# A nanobody on a helix-and-loop surface: an interface read residue by residue

The target, an output domain-containing protein from Nitrososphaerota (Nitrosopumilus), possibly one domain of a longer chain: MRDLLKQYQCGELGYGDDRIKKALVTVTIEKILLDMGKTVYDKVIEKLNKNYNCYLTDCYENPEYLSKLLNELFGNASRSITKSIAEHLTEFETKESISRFVKVINH

The starting binder, a nanobody: QVQLVESGGGLVQAGDSLRLSCAASGRTLNILAMGWFRQAPGKERERVASILLYLGDPDYADSVKGRFTISRDNAKRTLYLQMNTLKPEDTAVYYCAAFTIYRELYWGQGTQVTVSS

Folding the sequences together gives this model.
Amino acid sequence: MRDLLKQYQCGELGYGDDRIKKALVTVTIEKILLDMGKTVYDKVIEKLNKNYNCYLTDCYENPEYLSKLLNELFGNASRSITKSIAEHLTEFETKESISRFVKVINH
Amino acid sequence: QVQLVESGGGLVQAGDSLRLSCAASGRTLNILAMGWFRQAPGKERERVASILLYLGDPDYADSVKGRFTISRDNAKRTLYLQMNTLKPEDTAVYYCAAFTIYRELYWGQGTQVTVSS
Repeated sequence: MRDLLKQYQCGELGYGDDRIKKALVTVTIEKILLDMGKTVYDKVIEKLNKNYNCYLTDCYENPEYLSKLLNELFGNASRSITKSIAEHLTEFETKESISRFVKVINH
Repeated sequence: QVQLVESGGGLVQAGDSLRLSCAASGRTLNILAMGWFRQAPGKERERVASILLYLGDPDYADSVKGRFTISRDNAKRTLYLQMNTLKPEDTAVYYCAAFTIYRELYWGQGTQVTVSS
């Protein structure tokens, strides 16, 4: 029910709810990586491009790319990163509304 | 809390150009999308152009496509609307709007654009 009300509110800018969720997931990933350091952020961006020919914005639709890449870069520590992303997202969206993304990155 | 201040409005003749600016302050890192709206006397407020900041995906009302361009600076704190080939029907108060990660919508106080024949 809250997701439907939020969806109606965002329609004034001409964007559907899924586009807003994509933007929200993107900004959350970016913020967490930048909090870890610009070098970490740049390395993740480079690896996304090199390994998958994609950008940070593509992680919403392809969460497995992010989880695999973080595991390659950080090993066991990657799970704390993906849990932090999921926790920050619940400040802004219900787990139901972003459940596929959260499930995949924490798999 | 986000504050928005528009500037750049004025009186121009048909065919002229104007550039509107919207300065954002406060918790601007929370902004996901911004847009320009306008309201002419006796009409409903209408969306003119919008941009989803992290996707860089501008969207325009049909009435302004090809004439208006929405953009932002690299710091993402100022939104612009370049208005070319202005028509009398573009006369309105133009409002800047910002949509946040908490799905809140903030408005500026508006700037008047008047296009005479």

Residues are numbered sequentially along each chain as shown, not by an antibody scheme. Every structure and every outcome described here is computed; none has been measured.

The modelled site combines a loop of the target, E12 to Y15, with neighboring helical surface. Much of it is nonpolar: L13 and Y15 in the loop, A23, L24 and V27 on a helix, and F92 on another. Charged residues surround this greasy center, among them E12, D17, R19, K22 and E93.

The starting nanobody covers the site with all three of its binding loops. In CDR1, L32 sits against A23, L24 and V27. In CDR2, S50 to D59 run along L13, Y15 and R19, with L55 reaching K22, A23 and T57. In CDR3, F99 meets L13, I101 meets L24 and F92, Y102 also meets F92, and R103 forms salt bridges with D17 and E93. From the framework, R45 pairs with E12, while F37 and R47 touch L13.

## 1. Y102D

Y102, in CDR3 of the binder, lays its aromatic ring against the target's F92. The edit replaces it with a short, negatively charged aspartate.

The predicted effect is strongly negative, so the starting design remains the best design so far. D102 has no lasting contact with the target, and neighboring R103 loses its salt bridge with E93. A likely reason is that an acid can't replace an aromatic ring beside F92, and its charge is unwelcome near the target's own acids.

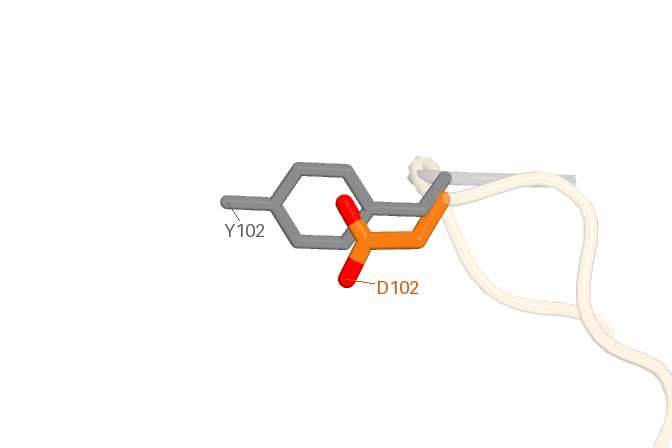
Y102D, old side chain in gray and new one in orange, with the old binder laid onto the new pose; no target residue, which would be blue, is close enough to be drawn. Dashes in these pictures mark polar contacts in a single prediction; some don't hold up in repeat predictions, and the text doesn't count them.

## 2. L52I

L52 is in CDR2. Its side chain touches the target's Y15 and R19, and its backbone hydrogen-bonds to Y15. Isoleucine is equally greasy but branches closer to the backbone.

The calculation sees almost no difference, and the starting design is kept. I52 still touches Y15, but the contact with R19 and the backbone hydrogen bond are gone. The similar size and polarity of the two side chains may explain why so little changes.

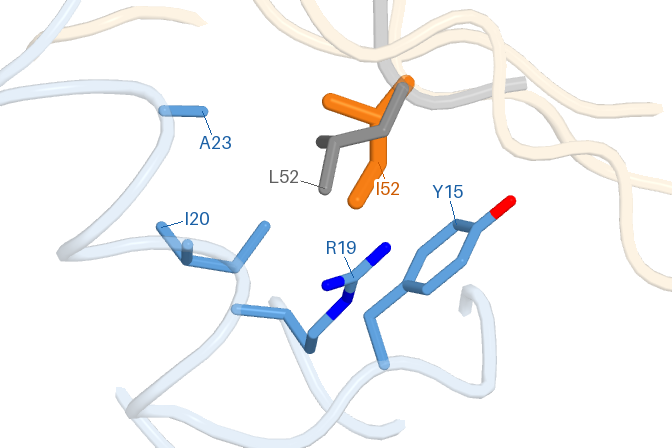
L52I beside target residues Y15, R19, I20 and A23.

## 3. S50G

The side chain of S50, in CDR2, hydrogen-bonds to the backbone of the target's L13, and the residue also lies against L13 and Y15. Its own backbone hydrogen-bonds to Y15. Glycine removes the side chain altogether.

This variant is heavily disfavored by the calculation, and the starting design stays in place. The model no longer places the binder with confidence, so there are no new contacts to read. The loss of the serine hydroxyl, and of its hydrogen bond to L13, is the probable cause.

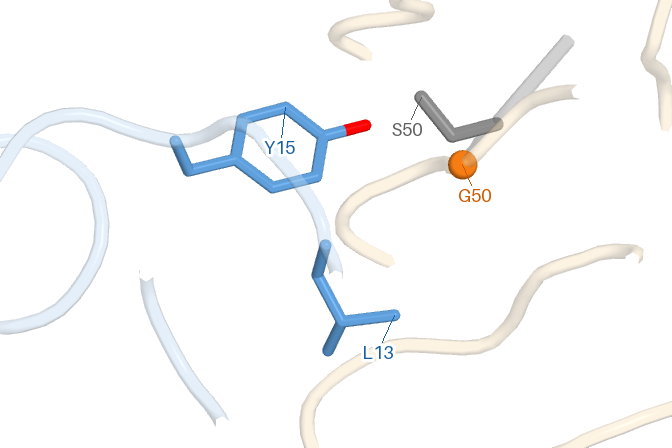
S50G beside target residues L13 and Y15.

## 4. L32F

L32, in CDR1, rests on the target's A23, L24 and V27. The edit exchanges it for phenylalanine, which is larger, flat and aromatic.

Predicted affinity is higher, and this variant becomes the best design so far. F32 keeps all three contacts and adds Y8, L13 and I20. Nearby, N30 now meets K31 and A33 meets L13, although F37 lets go of L13 and L52 loses its backbone hydrogen bond to Y15. The likely benefit is a broader nonpolar surface on a nonpolar patch.

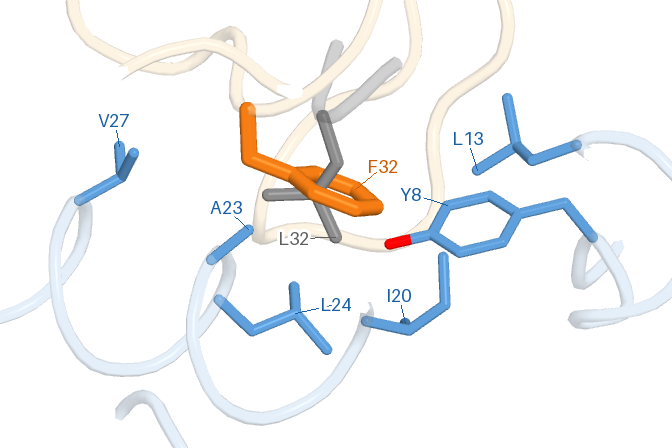
L32F beside target residues Y8, L13, I20, A23, L24 and V27.

## 5. Y54V/I101V

Two edits are made to the design carrying F32. In CDR2, Y54 touches the target's T26, V27, E30 and T57 and hydrogen-bonds to E30. In CDR3, I101 touches L24 and V27. Both become valine.

The pair is predicted to be harmless, neither helping nor hurting noticeably, and it is not carried forward. V54 keeps T26 and V27 but gives up E30 and T57; V101 keeps both of its contacts. Perhaps the nonpolar contacts that survive matter more than the lost hydrogen bond, though a pair can hide opposing effects.

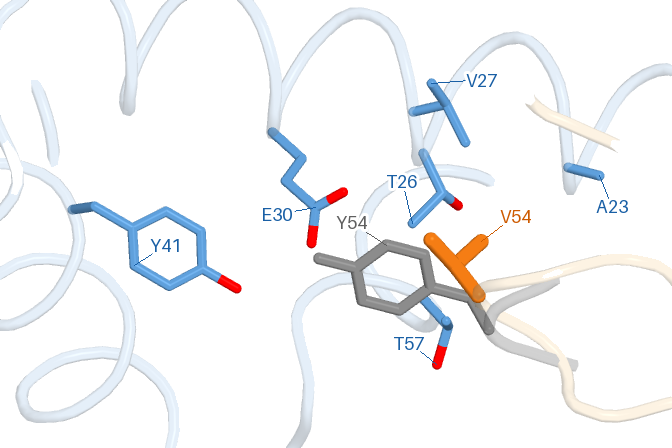
The Y54V edit beside target residues A23, T26, V27, E30, Y41 and T57.

## 6. L55W/E104V

L55, in CDR2, sits among the target's K22, A23 and T57. E104, in CDR3, only grazes Y8. The first becomes a bulky tryptophan, the second an uncharged valine.

Together they are predicted to diminish binding, so the L32F design is retained. W55 holds on to K22 and T57 but loses A23, while V104 grazes Y8 as before. Tryptophan may be too large for the space beside A23, but the variant doesn't show which edit does the harm.

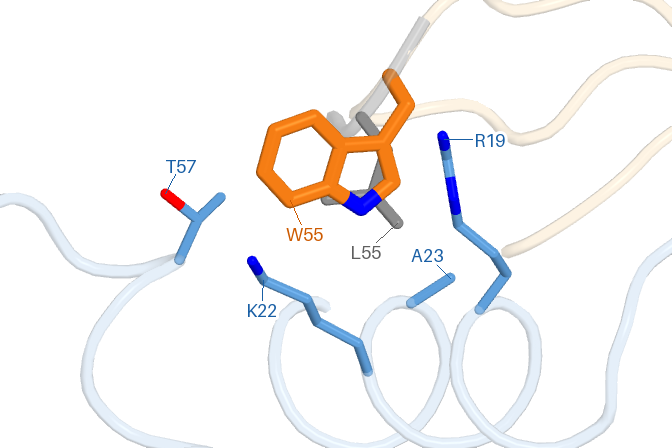
The L55W edit beside target residues R19, K22, A23 and T57.

## 7. F32W/E104V

F32 touches the target's Y8, L13, I20, A23, L24 and V27. Here it becomes tryptophan, a still larger aromatic, again alongside E104V.

Predicted affinity is lower, and F32 stays. W32 reaches the same six residues, and V104 makes slight contact with R2, L4 and Y8. Elsewhere, A33 loses L13 and R103 loses Q7. The contacts at position 32 don't account for the result. Extra bulk or the lost charge at 104 could each be responsible.

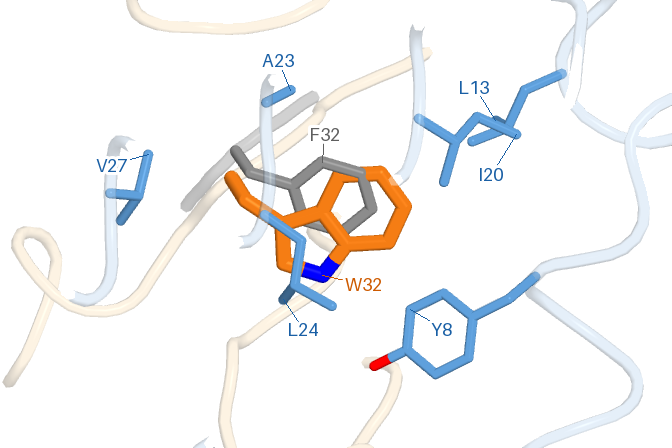
The F32W edit beside target residues Y8, L13, I20, A23, L24 and V27.

## 8. L53P/Y54V

Both edits fall in CDR2. L53 has no lasting contact with the target. Y54 touches T26, V27, E30 and T57 and hydrogen-bonds to E30. They become proline and valine.

The pair is predicted to boost binding, and the variant, which also carries F32, becomes the best design so far. P53 still touches nothing, while V54 settles on A23, T26 and V27. A small nonpolar side chain plausibly suits A23 and V27. Even so, Y54V made little difference beside I101V, so the share owed to L53P remains open.

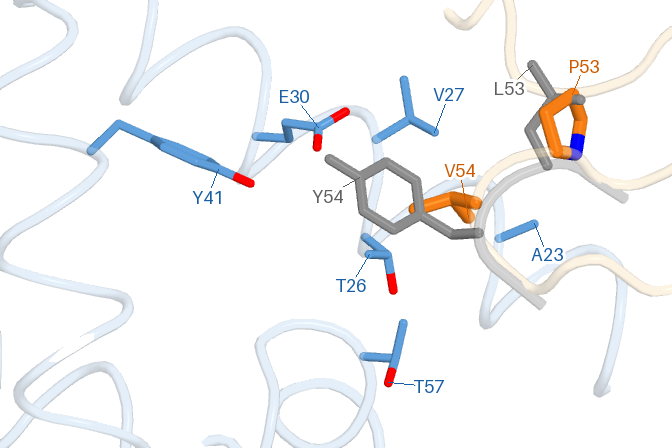
L53P/Y54V beside target residues A23, T26, V27, E30, Y41 and T57.

## 9. L52I/L105K

In the new best design, L52 touches the target's Y15, R19 and A23, while L105, in CDR3, just reaches L4. The edits introduce isoleucine and a positively charged lysine.

The predicted effect is strongly negative, and neither edit is kept. I52 retains only Y15, and L55 loses T57. K105, by contrast, gains a salt bridge with E12, and F99 also meets E12. The thinner nonpolar contact around position 52 may be to blame, but L52I alone was tolerated in the starting design, so the contacts are not a full explanation.

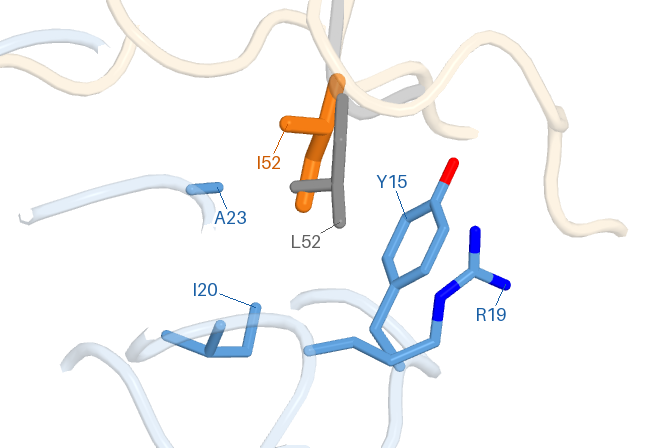
The L52I edit beside target residues Y15, R19, I20 and A23.

## 10. I101F

I101, in CDR3, sits against the target's V27. Phenylalanine puts a larger aromatic ring there.

Predicted affinity is far lower, and I101 is retained. F101 does find contacts, with L24 and H88, but it leaves V27. Around it, Y102 loses its hydrogen bond to H88, N30 loses K31 and L52 loses R19. The ring is probably too big for this spot and disturbs its neighbors.

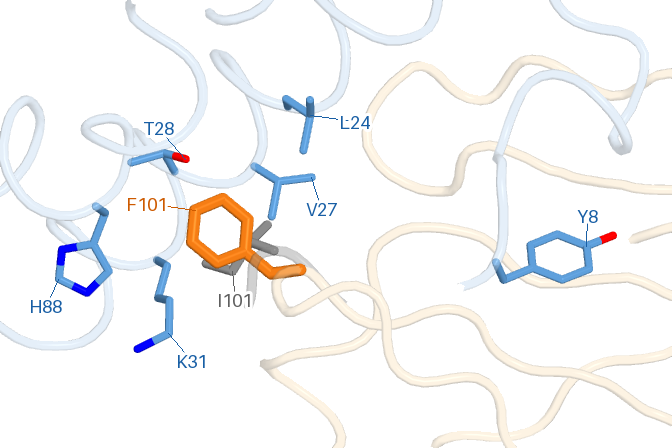
I101F beside target residues Y8, L24, V27, T28, K31 and H88.

## 11. L105K

This variant makes the L105K edit by itself. L105 has only a marginal contact with the target's L4.

The calculation rates it level with the best design so far, which therefore stands. K105 forms a salt bridge with E12, an attraction of opposite charges, and F37 touches E12 as well. The contacts don't show why this brings no predicted gain. The result does suggest that the large loss in L52I/L105K comes from L52I or from the combination, not from the lysine alone.

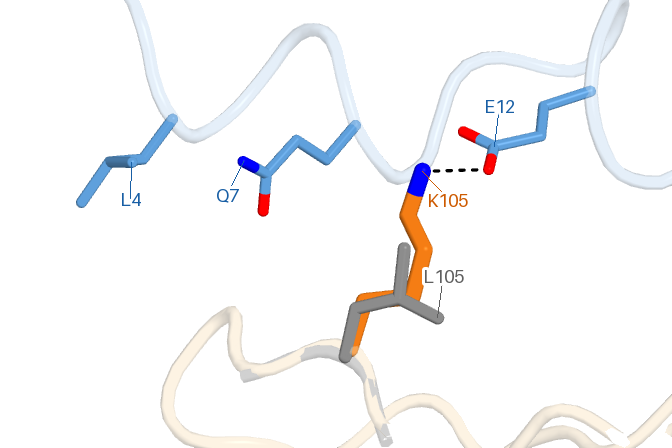
L105K beside target residues L4, Q7 and E12.

## 12. L52I/I101V

L52 touches the target's Y15, R19 and A23; I101 touches V27. Both edits are modest: one greasy side chain is reshaped, the other slightly shortened.

The pair is nonetheless predicted to be very harmful, and both original residues stay. I52 keeps Y15 and A23 but not R19, and V101 touches L24 and V27. The clearest losses are next door, where R103 gives up E91, salt bridge included, and Y102 gives up K31. Losing that charge pairing may explain much of the drop, though the two edits can't be separated here.

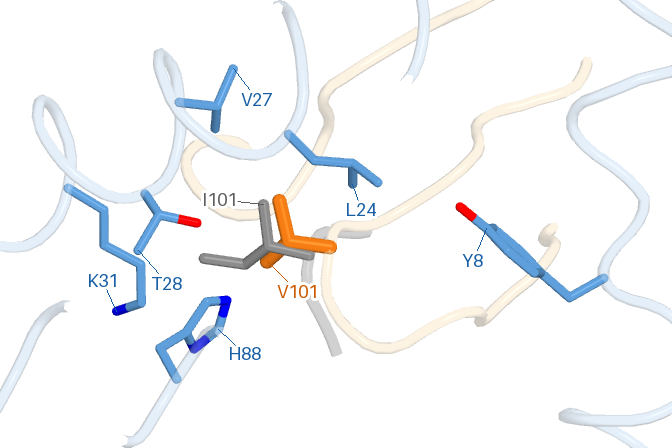
The I101V edit beside target residues Y8, L24, V27, T28, K31 and H88.

## 13. D57E

D57, in CDR2, forms a salt bridge with the target's R19, touches Y15 and hydrogen-bonds to it through its backbone. Glutamate carries the same charge on a slightly longer side chain.

Predicted affinity is essentially unchanged, and D57 is kept. E57 preserves both the salt bridge and the backbone hydrogen bond, which probably explains the tolerance. Two contacts with Y8, from F32 and from the backbone of T100, disappear without a visible penalty.

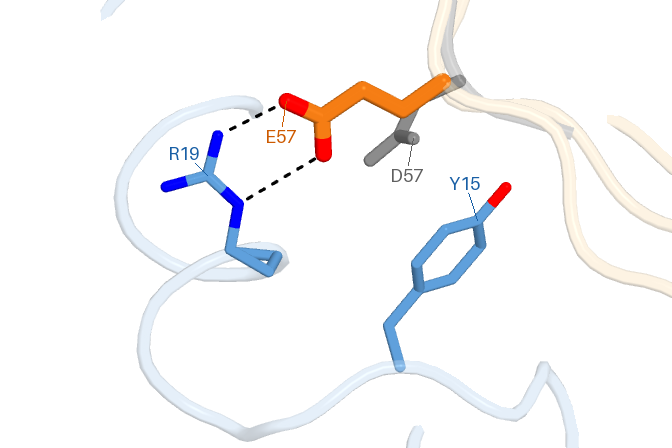
D57E beside target residues Y15 and R19.

## 14. L29M

L29, at the edge of the interface in CDR1, touches the target's L34. Methionine is similar in size and also nonpolar.

The edit is predicted to be harmless but no improvement, so L29 remains. M29 still meets L34 and adds K31. One greasy side chain has replaced another, which fits the flat result.

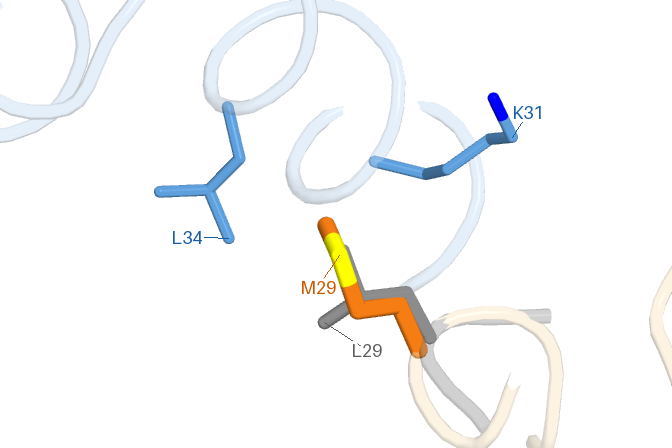
L29M beside target residues K31 and L34.

## 15. I51V

I51, in CDR2, contributes a hydrogen bond from its backbone to the target's Y15. Valine is the same kind of side chain, slightly smaller.

Again the calculation finds no real change, and I51 stays. V51 only skims Y15, and contacts made by F32, T100 and Y102 with Y8 or K31 also drop out. The contacts alone would suggest a loss; the close match in size and polarity may be why none is predicted.

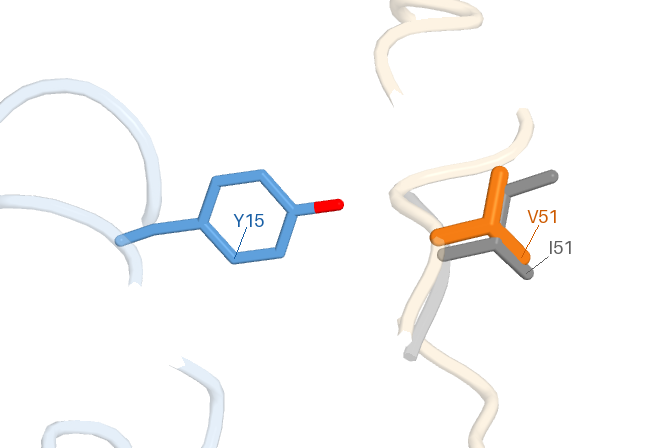
I51V beside target residue Y15.

## 16. L52E/R103W

L52 lies on the target's Y15, R19 and A23. R103, in CDR3, touches Y8, E91 and F92 and forms a salt bridge with E91. The edits put an acid at 52 and a large, uncharged aromatic at 103.

The predicted effect is strongly negative, and the best design so far is unchanged. No trustworthy placement emerges, so the new side chains can't be assigned contacts. The variant buries a charge where a greasy residue sat and removes the partner of E91; either could be costly, and the two aren't separated.

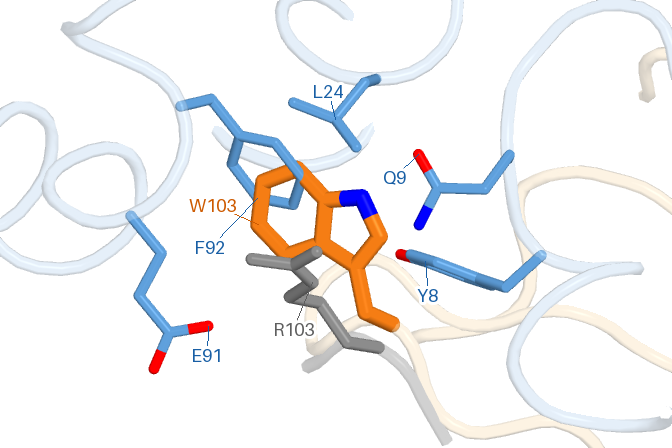
The R103W edit, with the variant laid onto the earlier design's pose, beside target residues Y8, Q9, L24, E91 and F92.

## 17. N30F/L55Q

N30, in CDR1, touches the target's K31. L55 sits among K22, A23 and T57. They become phenylalanine and glutamine.

This variant is disfavored by the calculation, and both edits are dropped. F30 still meets K31. Q55 keeps K22 and gains a hydrogen bond to the backbone of R19, but loses A23 and T57. A polar side chain in a partly greasy pocket is a plausible cause, though F30 may contribute.

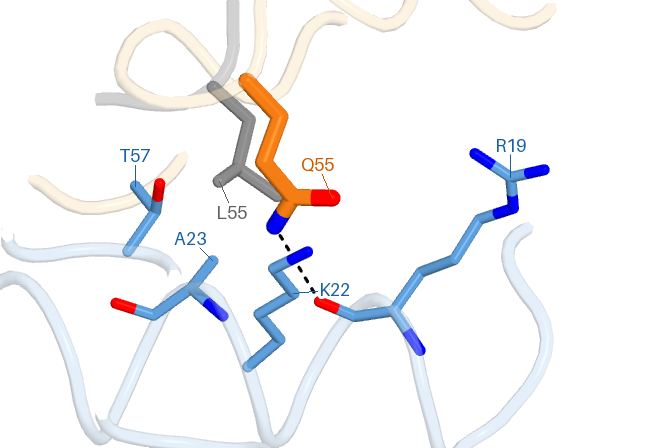
The L55Q edit beside target residues R19, K22, A23 and T57.

## The final design

The best design overall is the L53P/Y54V variant, which differs from the starting nanobody by L32F, L53P and Y54V. Its predicted affinity is far higher than the start's, while its modelled interface carries only moderate confidence.

The final binder: QVQLVESGGGLVQAGDSLRLSCAASGRTLNIFAMGWFRQAPGKERERVASILPVLGDPDYADSVKGRFTISRDNAKRTLYLQMNTLKPEDTAVYYCAAFTIYRELYWGQGTQVTVSS

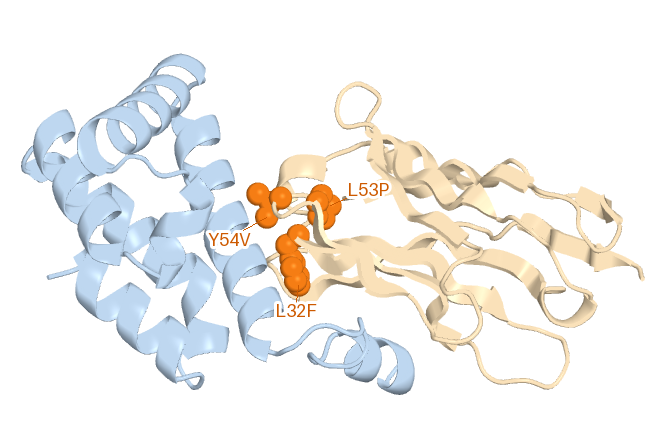
The whole final complex, with the target in pale blue, the binder in pale orange and the side chains that differ from the start as orange spheres.

## What this target wants from a binder

The predictions favor a nonpolar core ringed by well-placed polar and charged contacts. At the center, position 32 does best with phenylalanine, which spreads over Y8, I20, A23, L24 and V27. Tryptophan did worse there, but only alongside E104V. Valine at 54 suits A23, T26 and V27, although its gain came together with L53P.

Leucine is the safest choice at 52. Isoleucine was neutral in the starting design, but both later pairs containing it fell sharply, as did the pair with glutamate. Leucine also looks best at 55, since tryptophan and glutamine each appeared in a weaker pair. Position 101 wants a compact greasy residue: phenylalanine was clearly harmful, while valine's result depended on its partner.

Around this core, the predictions favor serine at 50, for its hydrogen bond to the backbone of L13, and an acid at 57, aspartate or glutamate, to pair with R19. They favor tyrosine over aspartate at 102, near K31 and H88, and arginine at 103, facing E91, though the only edit at 103 was tested in a pair.

Positions 29, 51 and 105 tolerate the conservative or charged swaps tried, so they offer freedom more than gain. The main things to avoid are an acid at 102, a bare glycine at 50 and excess bulk at 101. An added salt bridge, such as K105 with E12, is no promise of tighter predicted binding.